# Swapping side chains on a minibinder for a Leptospira HicB-like antitoxin

The target is the HicB-like antitoxin of toxin-antitoxin system domain-containing protein from Leptospira.

Target sequence: MISYPAILTEDKNEGGYTVEFPDLPGCITEGDTLEEALAFAKDALLLYLESIDSRKIKIPRPSERKGKNVFQIRPERKSGLRFS

Starting binder: MSEEEKEELVYAKINALYEEFKEAVQSGRLADPKDYFKAKFEEILALAKDLPNGKRIRRQIRAALRQMEELAQ

This is the structural model for those sequences.
Amino acid sequence: MISYPAILTEDKNEGGYTVEFPDLPGCITEGDTLEEALAFAKDALLLYLESIDSRKIKIPRPSERKGKNVFQIRPERKSGLRFS
Amino acid sequence: MSEEEKEELVYAKINALYEEFKEAVQSGRLADPKDYFKAKFEEILALAKDLPNGKRIRRQIRAALRQMEELAQ
């Protein structure tokens, strides 16, 4: 299962965090806490990849990114709660 | 319109605007994304200003504009 780098940014003006994937345009999520933002990022990544795959859009390869605010995120399905 | 319906509308508009940006990048016809898309996002912010989740919406829009600037380089 392939992982993508995600850039986490704290919003110091209004609080909370955003998570964006530099390789995946429009794959952006946010949360009030670090843990919430990262959890939503796993869901968002899976949904994004499934969406572009179903639309026959080329799935971008993960780039290499390093930094304190960079997290490696694997797509992950929440067990047992998904609708289709 | 309920607050939940308005929130859903706001997120739908954000998604649609980002899809417009992706199409512009793919076609190679990229205008200055900061001016055009910033103006469009400001319309959405005005729609959302009284929503309880306005802070979260502003966070998402800021991140979207940041990513758009990086992709346009």
């Amino acid at each position: 299962m392939i992982s993508y780098p995600a850039i986490l940014t704290e919003d110091k003006n209004e609080g909370g965090y955003t998570v964006e994937f530099p390789d995946l345009p429009g794959c952006i999520t946010e949360g009030d806490t670090l843990e919430e933002a990262l959890a939503f990022a796993k869901d968002a990544l899976l949904l994004y990849l499934e969406s572009i795959d179903s639309r026959k859009i080329k799935i971008p390869r993960p780039s290499e990114r390093k930094g304190k605010n960079v997290f490696q995120i694997r797509p992950e399905r929440k067990s047992g709660l998904r609708f289709s | 319109m309920s607050e939940e319906e308005k929130e859903e509308l706001v997120y739908a508009k954000i998604n649609a605007l980002y899809e417009e940006f992706k199409e512009a990048v793919q076609s190679g016809r990229l205008a200055d994304p900061k001016d055009y898309f910033k103006a469009k996002f400001e319309e959405i912010l005005a729609l959302a200003k009284d929503l309880p989740n306005g802070k979260r919406i502003r966070r998402q829009i800021r991140a979207a504009l940041r990513q758009m600037e990086e992709l346009a380089q």

Every structure and outcome here comes from computation, and none has been measured in the lab.

## The basic side chains of helix 3 and their neighbours

Problem: The starting binder is our reference, the design to beat. What happens when its helix 3 takes the swaps K to A at position 55, R to L at position 59 and R to V at position 62?

Solution: The mutant ranks far worse. In the reference, K55 hydrogen-bonds to the backbone of target E14, R59 forms salt bridges with target E30 and D32, and R62 pairs with target D11 and E14. The hydrophobic replacements cannot complement these acids, which may be why the mutant cannot be placed reliably on the target.

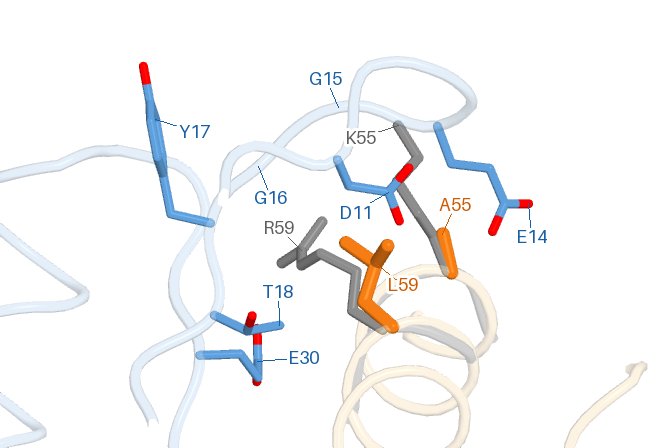
R to L at position 59 and K to A at position 55, overlaid on the reference pose, with old side chains gray, new ones orange and target residues, including D11, E14 and E30, blue. In every panel, a dashed line is a polar contact in that particular model; the description keeps to bonds found in a majority of the models.

Problem: What about R to S at position 58, A to L at position 63 and A to G at position 64?

Solution: Computed binding drops sharply, and the complex becomes uncertain. Serine cannot keep the salt bridge from binder R58 to target E14. Leucine may crowd the spot where binder A63 meets target T18, and glycine may loosen helix 3, but their shares of the loss cannot be separated.

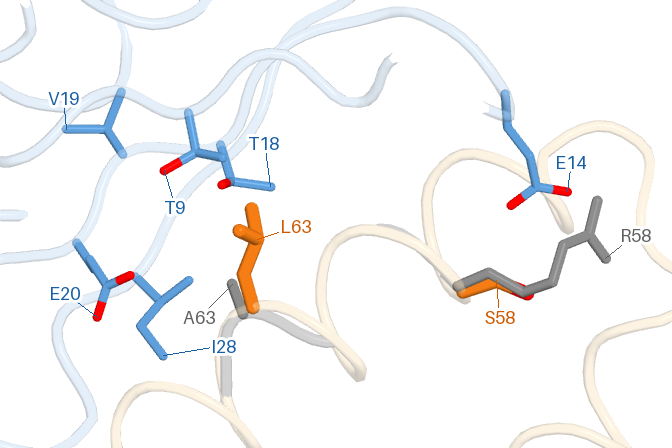
A to L at position 63 and R to S at position 58, overlaid on the reference pose near target E14, T18 and I28.

Problem: How does the binder fare with Y to F at position 18, K to S at position 55 and R to N at position 59?

Solution: It ranks much worse, with no dependable binding mode. On helix 1, phenylalanine lacks the hydroxyl that lets Y18 hydrogen-bond to the backbone of target G26. On helix 3, serine and asparagine are polar but probably too short, and lacking the charge, to serve target E14, E30 and D32.

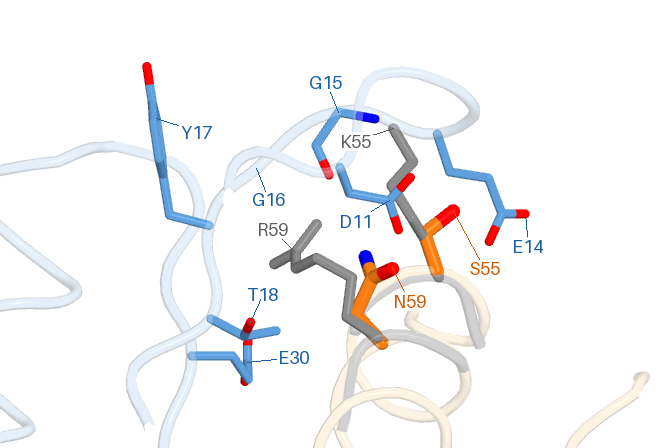
R to N at position 59 and K to S at position 55, overlaid on the reference pose beside target D11, E14 and E30.

Problem: What follows from R to M at position 56, R to T at position 58 and A to D at position 64?

Solution: The predicted effect is strongly negative, and the binder's placement is unresolved. The reference uses R56 and R58 for salt bridges to target E30 and E14, respectively. Removing them while adding an aspartate plausibly makes helix 3 a poor match for this acidic surface.

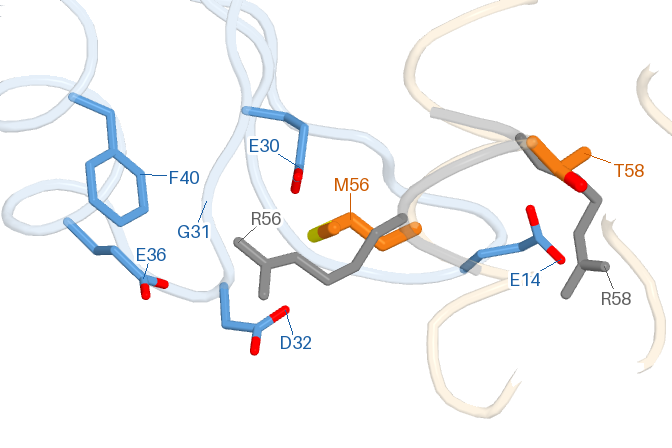
R to M at position 56 and R to T at position 58, overlaid on the reference pose near target E14, E30 and D32.

Problem: What does R to K at position 58 do alone?

Solution: Computed binding goes down. Lysine keeps the positive charge, yet the complex is too uncertain to show whether the salt bridge to target E14 survives. Arginine's longer reach and broad, hydrogen-bonding guanidinium group may matter here as well as its charge.

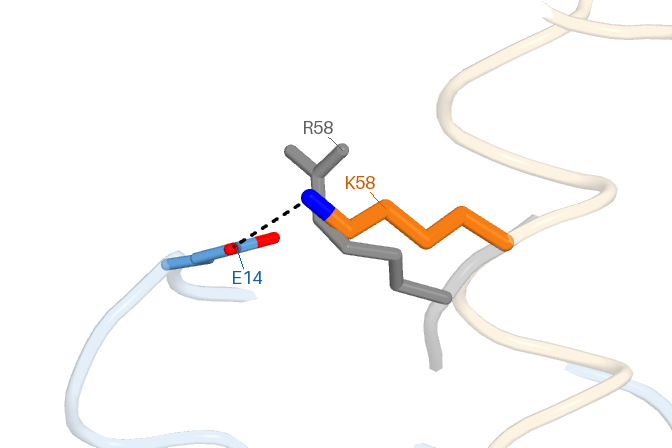
R to K at position 58, beside target E14.

## Helix 1 at the target's P25 loop, and helix 3 at the acidic patch

Problem: On helix 1, what comes of Y to M at position 18, F to Y at position 21 and K to R at position 22?

Solution: This mutant ranks better and becomes the reference. Binder M18 still touches target G26, though the tyrosine's hydrogen bond is gone. Binder R22 now bonds to that backbone and reaches beyond the lysine's contact with target P25 to G26 and Y48. Binder Y21 rests against target P25 and G26, where phenylalanine had no consistent contact. Fuller coverage of the loop may explain the gain, but no single swap can claim it.

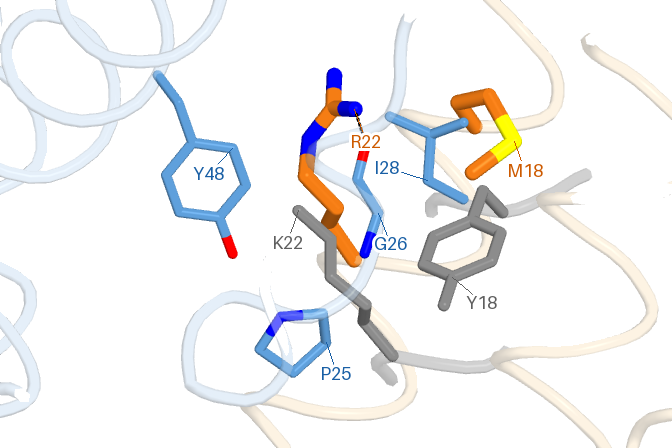
K to R at position 22 and Y to M at position 18, with target P25, G26, I28 and Y48.

Problem: With those swaps carried forward, what is the effect of R to K at position 22, R to T at position 56 and R to V at position 62?

Solution: The combination is expected to hurt badly, and it yields no trustworthy complex. It removes the binder arginine at target G26 and Y48, along with R56, which now bridges to target E30, D32 and E36, and R62, which pairs with target D11 and E14. Any of these losses could contribute.

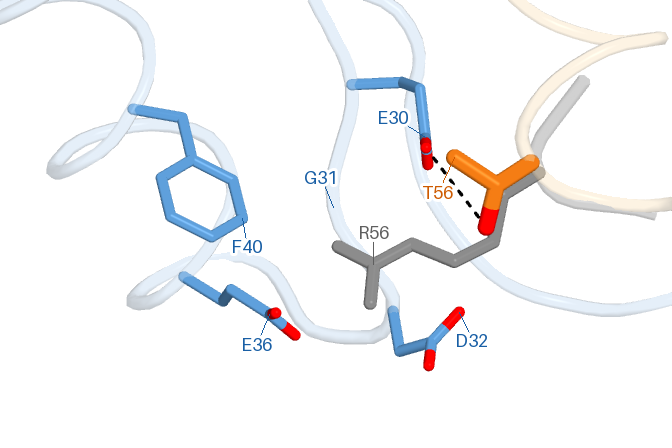
R to T at position 56, near target E30, D32 and E36.

Problem: How does R to N at position 59 do by itself?

Solution: It ranks worse. Asparagine still touches target D11 and T18, but gives up the salt bridges to target E30 and D32 and the backbone hydrogen bonds to target G15 and G31. Binder R22 also loses its bond to target G26. This site seems to need arginine's length and charge together.

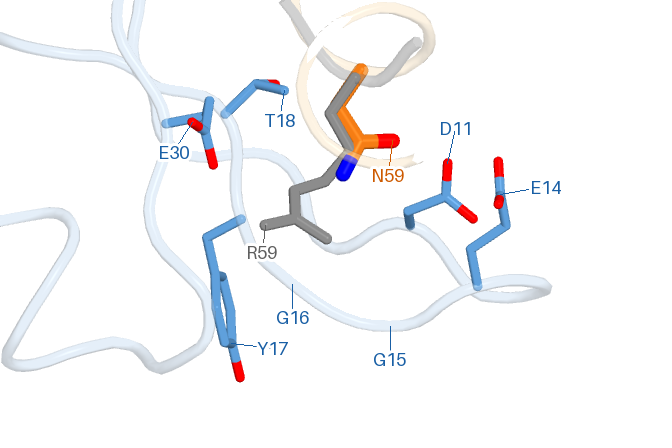
R to N at position 59, among target D11, G15, T18 and E30.

Problem: Where do V to I at position 25, Q to R at position 26 and R to T at position 56 leave the design?

Solution: Computed binding falls a long way, with no clear docking arrangement. In the reference, V25 and Q26 on helix 1 touch target P25 and I57, respectively. Losing the salt bridges of binder R56 is a plausible cause, although the bulkier helix 1 residues may also interfere.

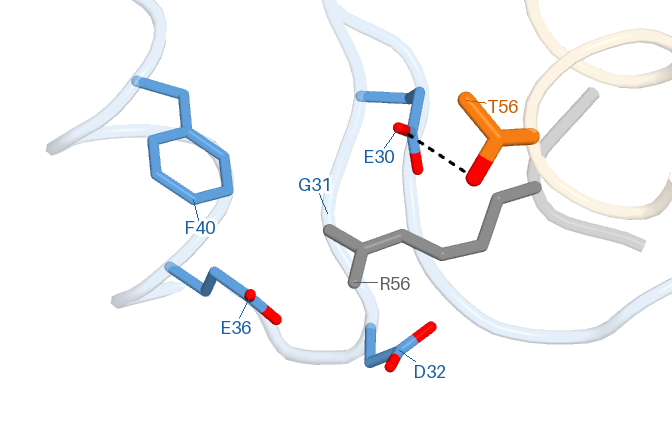
R to T at position 56, shown with target E30, D32, E36 and F40.

Problem: What if the swaps are M to I at position 18, E to R at position 19 and A to G at position 64?

Solution: The mutant ranks far below the reference, and its position on the target is unclear. Binder E19 normally pairs with target R55, so reversing its charge could turn attraction into repulsion. Branched isoleucine may also fit target G26 less easily than flexible methionine, while glycine tends to weaken helices.

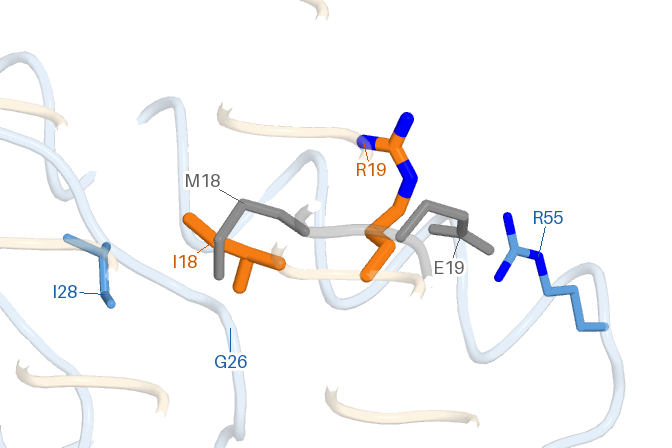
M to I at position 18 and E to R at position 19, overlaid on the reference pose near target G26, I28 and R55.

## Around target T18, G26 and I28

Problem: What does A to Q at position 63, on helix 3, bring?

Solution: The predicted effect is negative. Alanine simply rests against target T18, whereas glutamine also hydrogen-bonds to it and touches target I28. Some packing is gained on helix 1, but binder R66 loses its bond to target T18, and binder Y21 and R22 loosen their hold on target G26. The larger residue apparently makes its new contacts at the expense of existing ones.

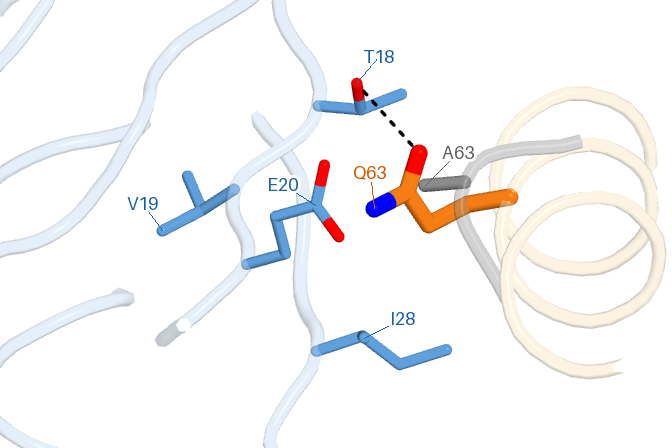
A to Q at position 63, facing target T18, V19, E20 and I28.

Problem: And A to H at position 63?

Solution: Histidine ranks far worse, leaving no reliable model of the complex. Its rigid ring is probably harder to accommodate beside target T18 than a flexible glutamine. Together with the earlier leucine mutant, this suggests a site with little room for more than alanine.

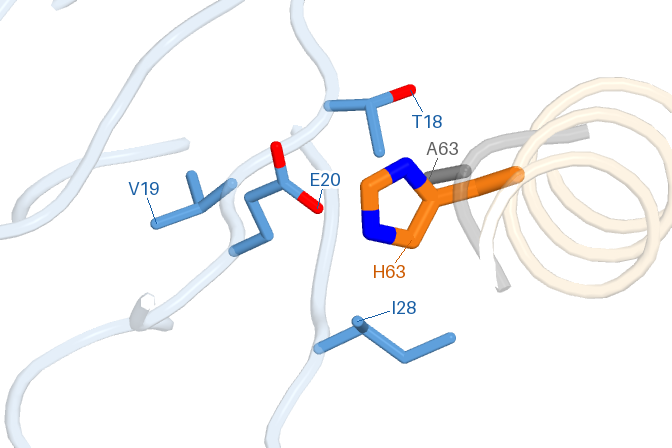
A to H at position 63, facing target T18, V19, E20 and I28.

Problem: How do M to F at position 18, R to Y at position 22 and K to R at position 55 work together?

Solution: Computed binding goes down steeply, and the new contacts cannot be established. The reference lays flexible M18 and R22 against target G26, where aromatic rings may fit poorly together. The swap beside target E14 preserves charge, but its effect is not isolated.

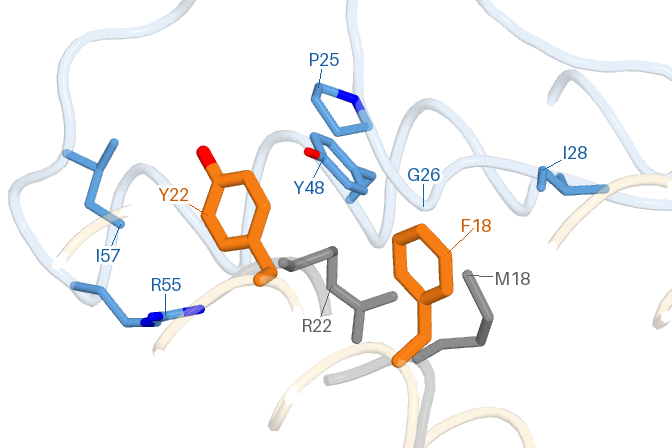
R to Y at position 22 and M to F at position 18, near target P25, G26, I28 and Y48.

Problem: What is the result of R to Q at position 66, on helix 3?

Solution: Computed binding goes up substantially, making this the new reference. Arginine touches target T9 and hydrogen-bonds to target T18, while glutamine both bonds to and nestles against T18. Binder M18 and Q60 gain contact with target I28, and binder R62 with target T18, although binder Y21 and R22 let go of target G26. The shorter, neutral amide may let the helix settle more snugly on the target's strands.

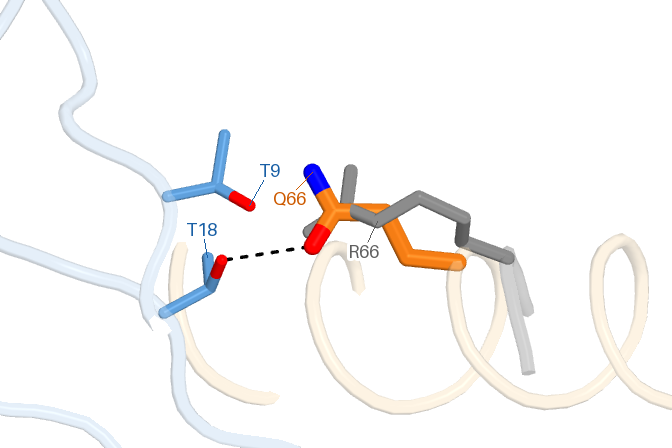
R to Q at position 66, with target T9 and T18.

Problem: From there, what happens with F to L at position 37, Q to K at position 66 and A to V at position 72?

Solution: The predicted effect is large and negative. Binder K66 touches target T9 in place of T18, and binder Q67 loses contact with target I28. A new salt bridge from binder K55 to target D32 does not compensate. This fits a preference for glutamine over long cations at position 66, though the other swaps, which lack stable target contacts, could affect the binder's fold.

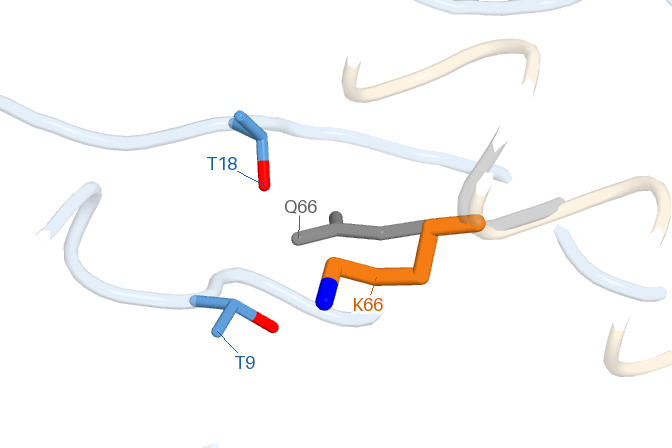
Q to K at position 66, with target T9 and T18.

## Around target P25 and behind the interface

Problem: What difference does V to I at position 25 make alone?

Solution: The swap is expected to hurt. Both side chains sit on helix 1 against target P25, and isoleucine adds only one carbon. The contacts do not explain the decline.

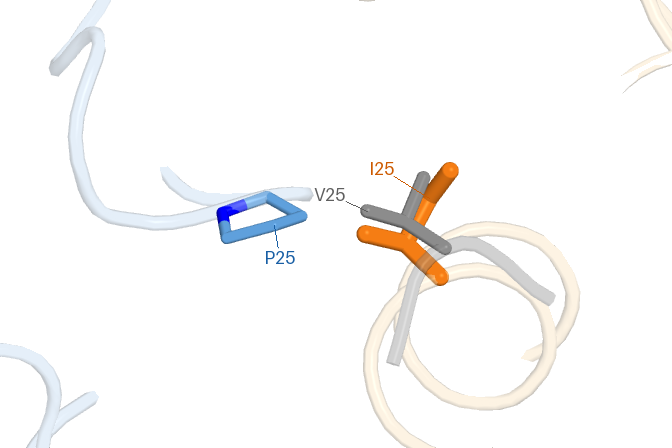
V to I at binder position 25, beside target P25.

Problem: What about I to A at position 14, K to Y at position 34 and M to L at position 68, one on each helix?

Solution: This mutant ranks much worse. None of these positions has a lasting target contact before or after, yet binder Y21 shifts from target P25 to G26, and binder Q60 leaves target I28. Altered packing within the binder may be changing how its helices meet the target.

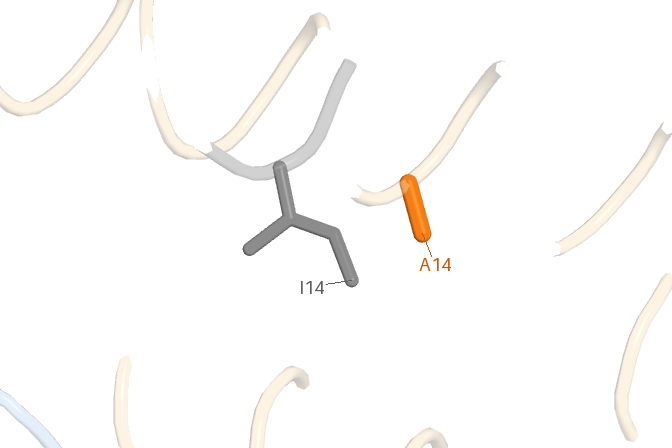
I to A at position 14, with no target residue near enough to draw.

Problem: How does the design respond to L to A at position 71, near the end of helix 3?

Solution: Computed binding is essentially unchanged, and the reference keeps its leucine. That side chain lies against target P22 and P25, contacts which alanine gives up. They appear to contribute little, a reminder that a visible contact need not be an important one.

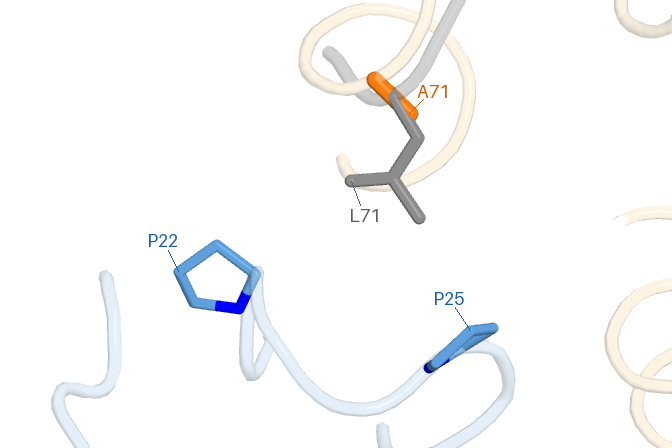
L to A at position 71, next to target P22 and P25.

## The charged contacts of helices 1 and 3

Problem: What do E to D at position 19, R to Y at position 59 and A to I at position 64 add up to?

Solution: They are expected to hurt greatly, and no well-defined complex emerges. Aspartate may be too short to reach target R55, and tyrosine cannot form arginine's salt bridges with target E30 and D32. Isoleucine adds bulk where binder A64 only grazes target I28. Their individual effects remain unknown.

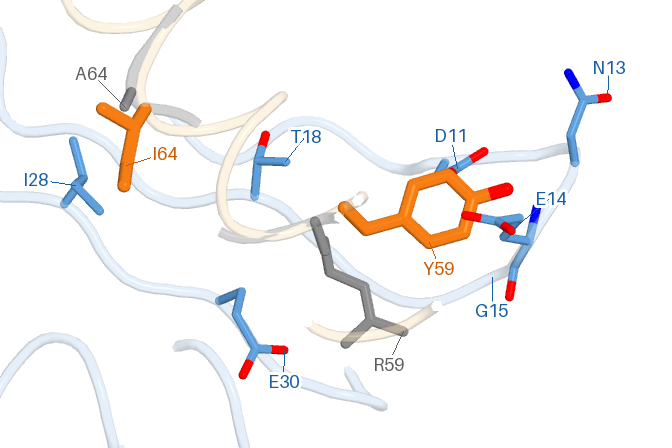
R to Y at position 59 and A to I at position 64, overlaid on the reference pose near target D11, T18, I28 and E30.

## What this target wants from a binder

The best design ranks far better than the start and has a confidently predicted interface. It carries Y to M at position 18, F to Y at position 21, K to R at position 22 and R to Q at position 66.

Final binder: MSEEEKEELVYAKINALMEEYREAVQSGRLADPKDYFKAKFEEILALAKDLPNGKRIRRQIRAALQQMEELAQ

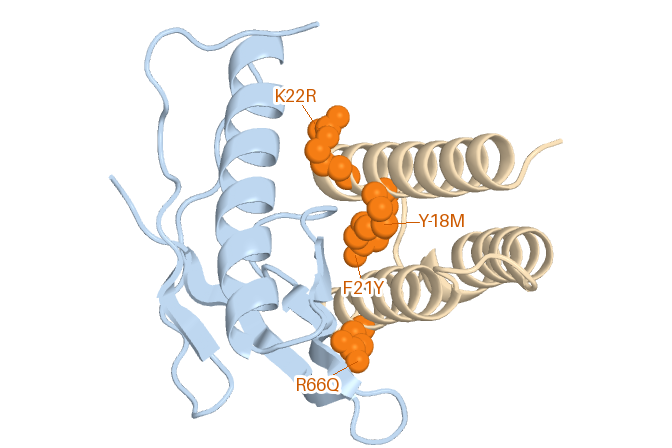
The whole final complex, with the target pale blue, the binder pale orange and the side chains that differ from the start as orange spheres.

The predictions favor arginines at binder positions 56, 58, 59 and 62, facing the target's acidic D11, E14, E30, D32 and E36. The evidence is most direct at 58, where even lysine falls short, and at 59. Further along helix 3, they favor a small alanine at 63 and a neutral glutamine at 66 against target T18. Binder Q67 hydrogen-bonds to the backbone of target F21, L24 and G26, though no mutant tests it.

On helix 1, the predictions favor M18, Y21 and R22 as a group around the target's P25 loop, with valine at binder position 25. An acid at 19 complements target R55, although it is never swapped alone. Binder position 71 accepts either leucine or alanine.

They argue against stripping charge from the arginine cluster, enlarging position 63 or putting a long cation at 66. Swaps away from the interface also call for care, since they can lower computed binding without directly touching the target.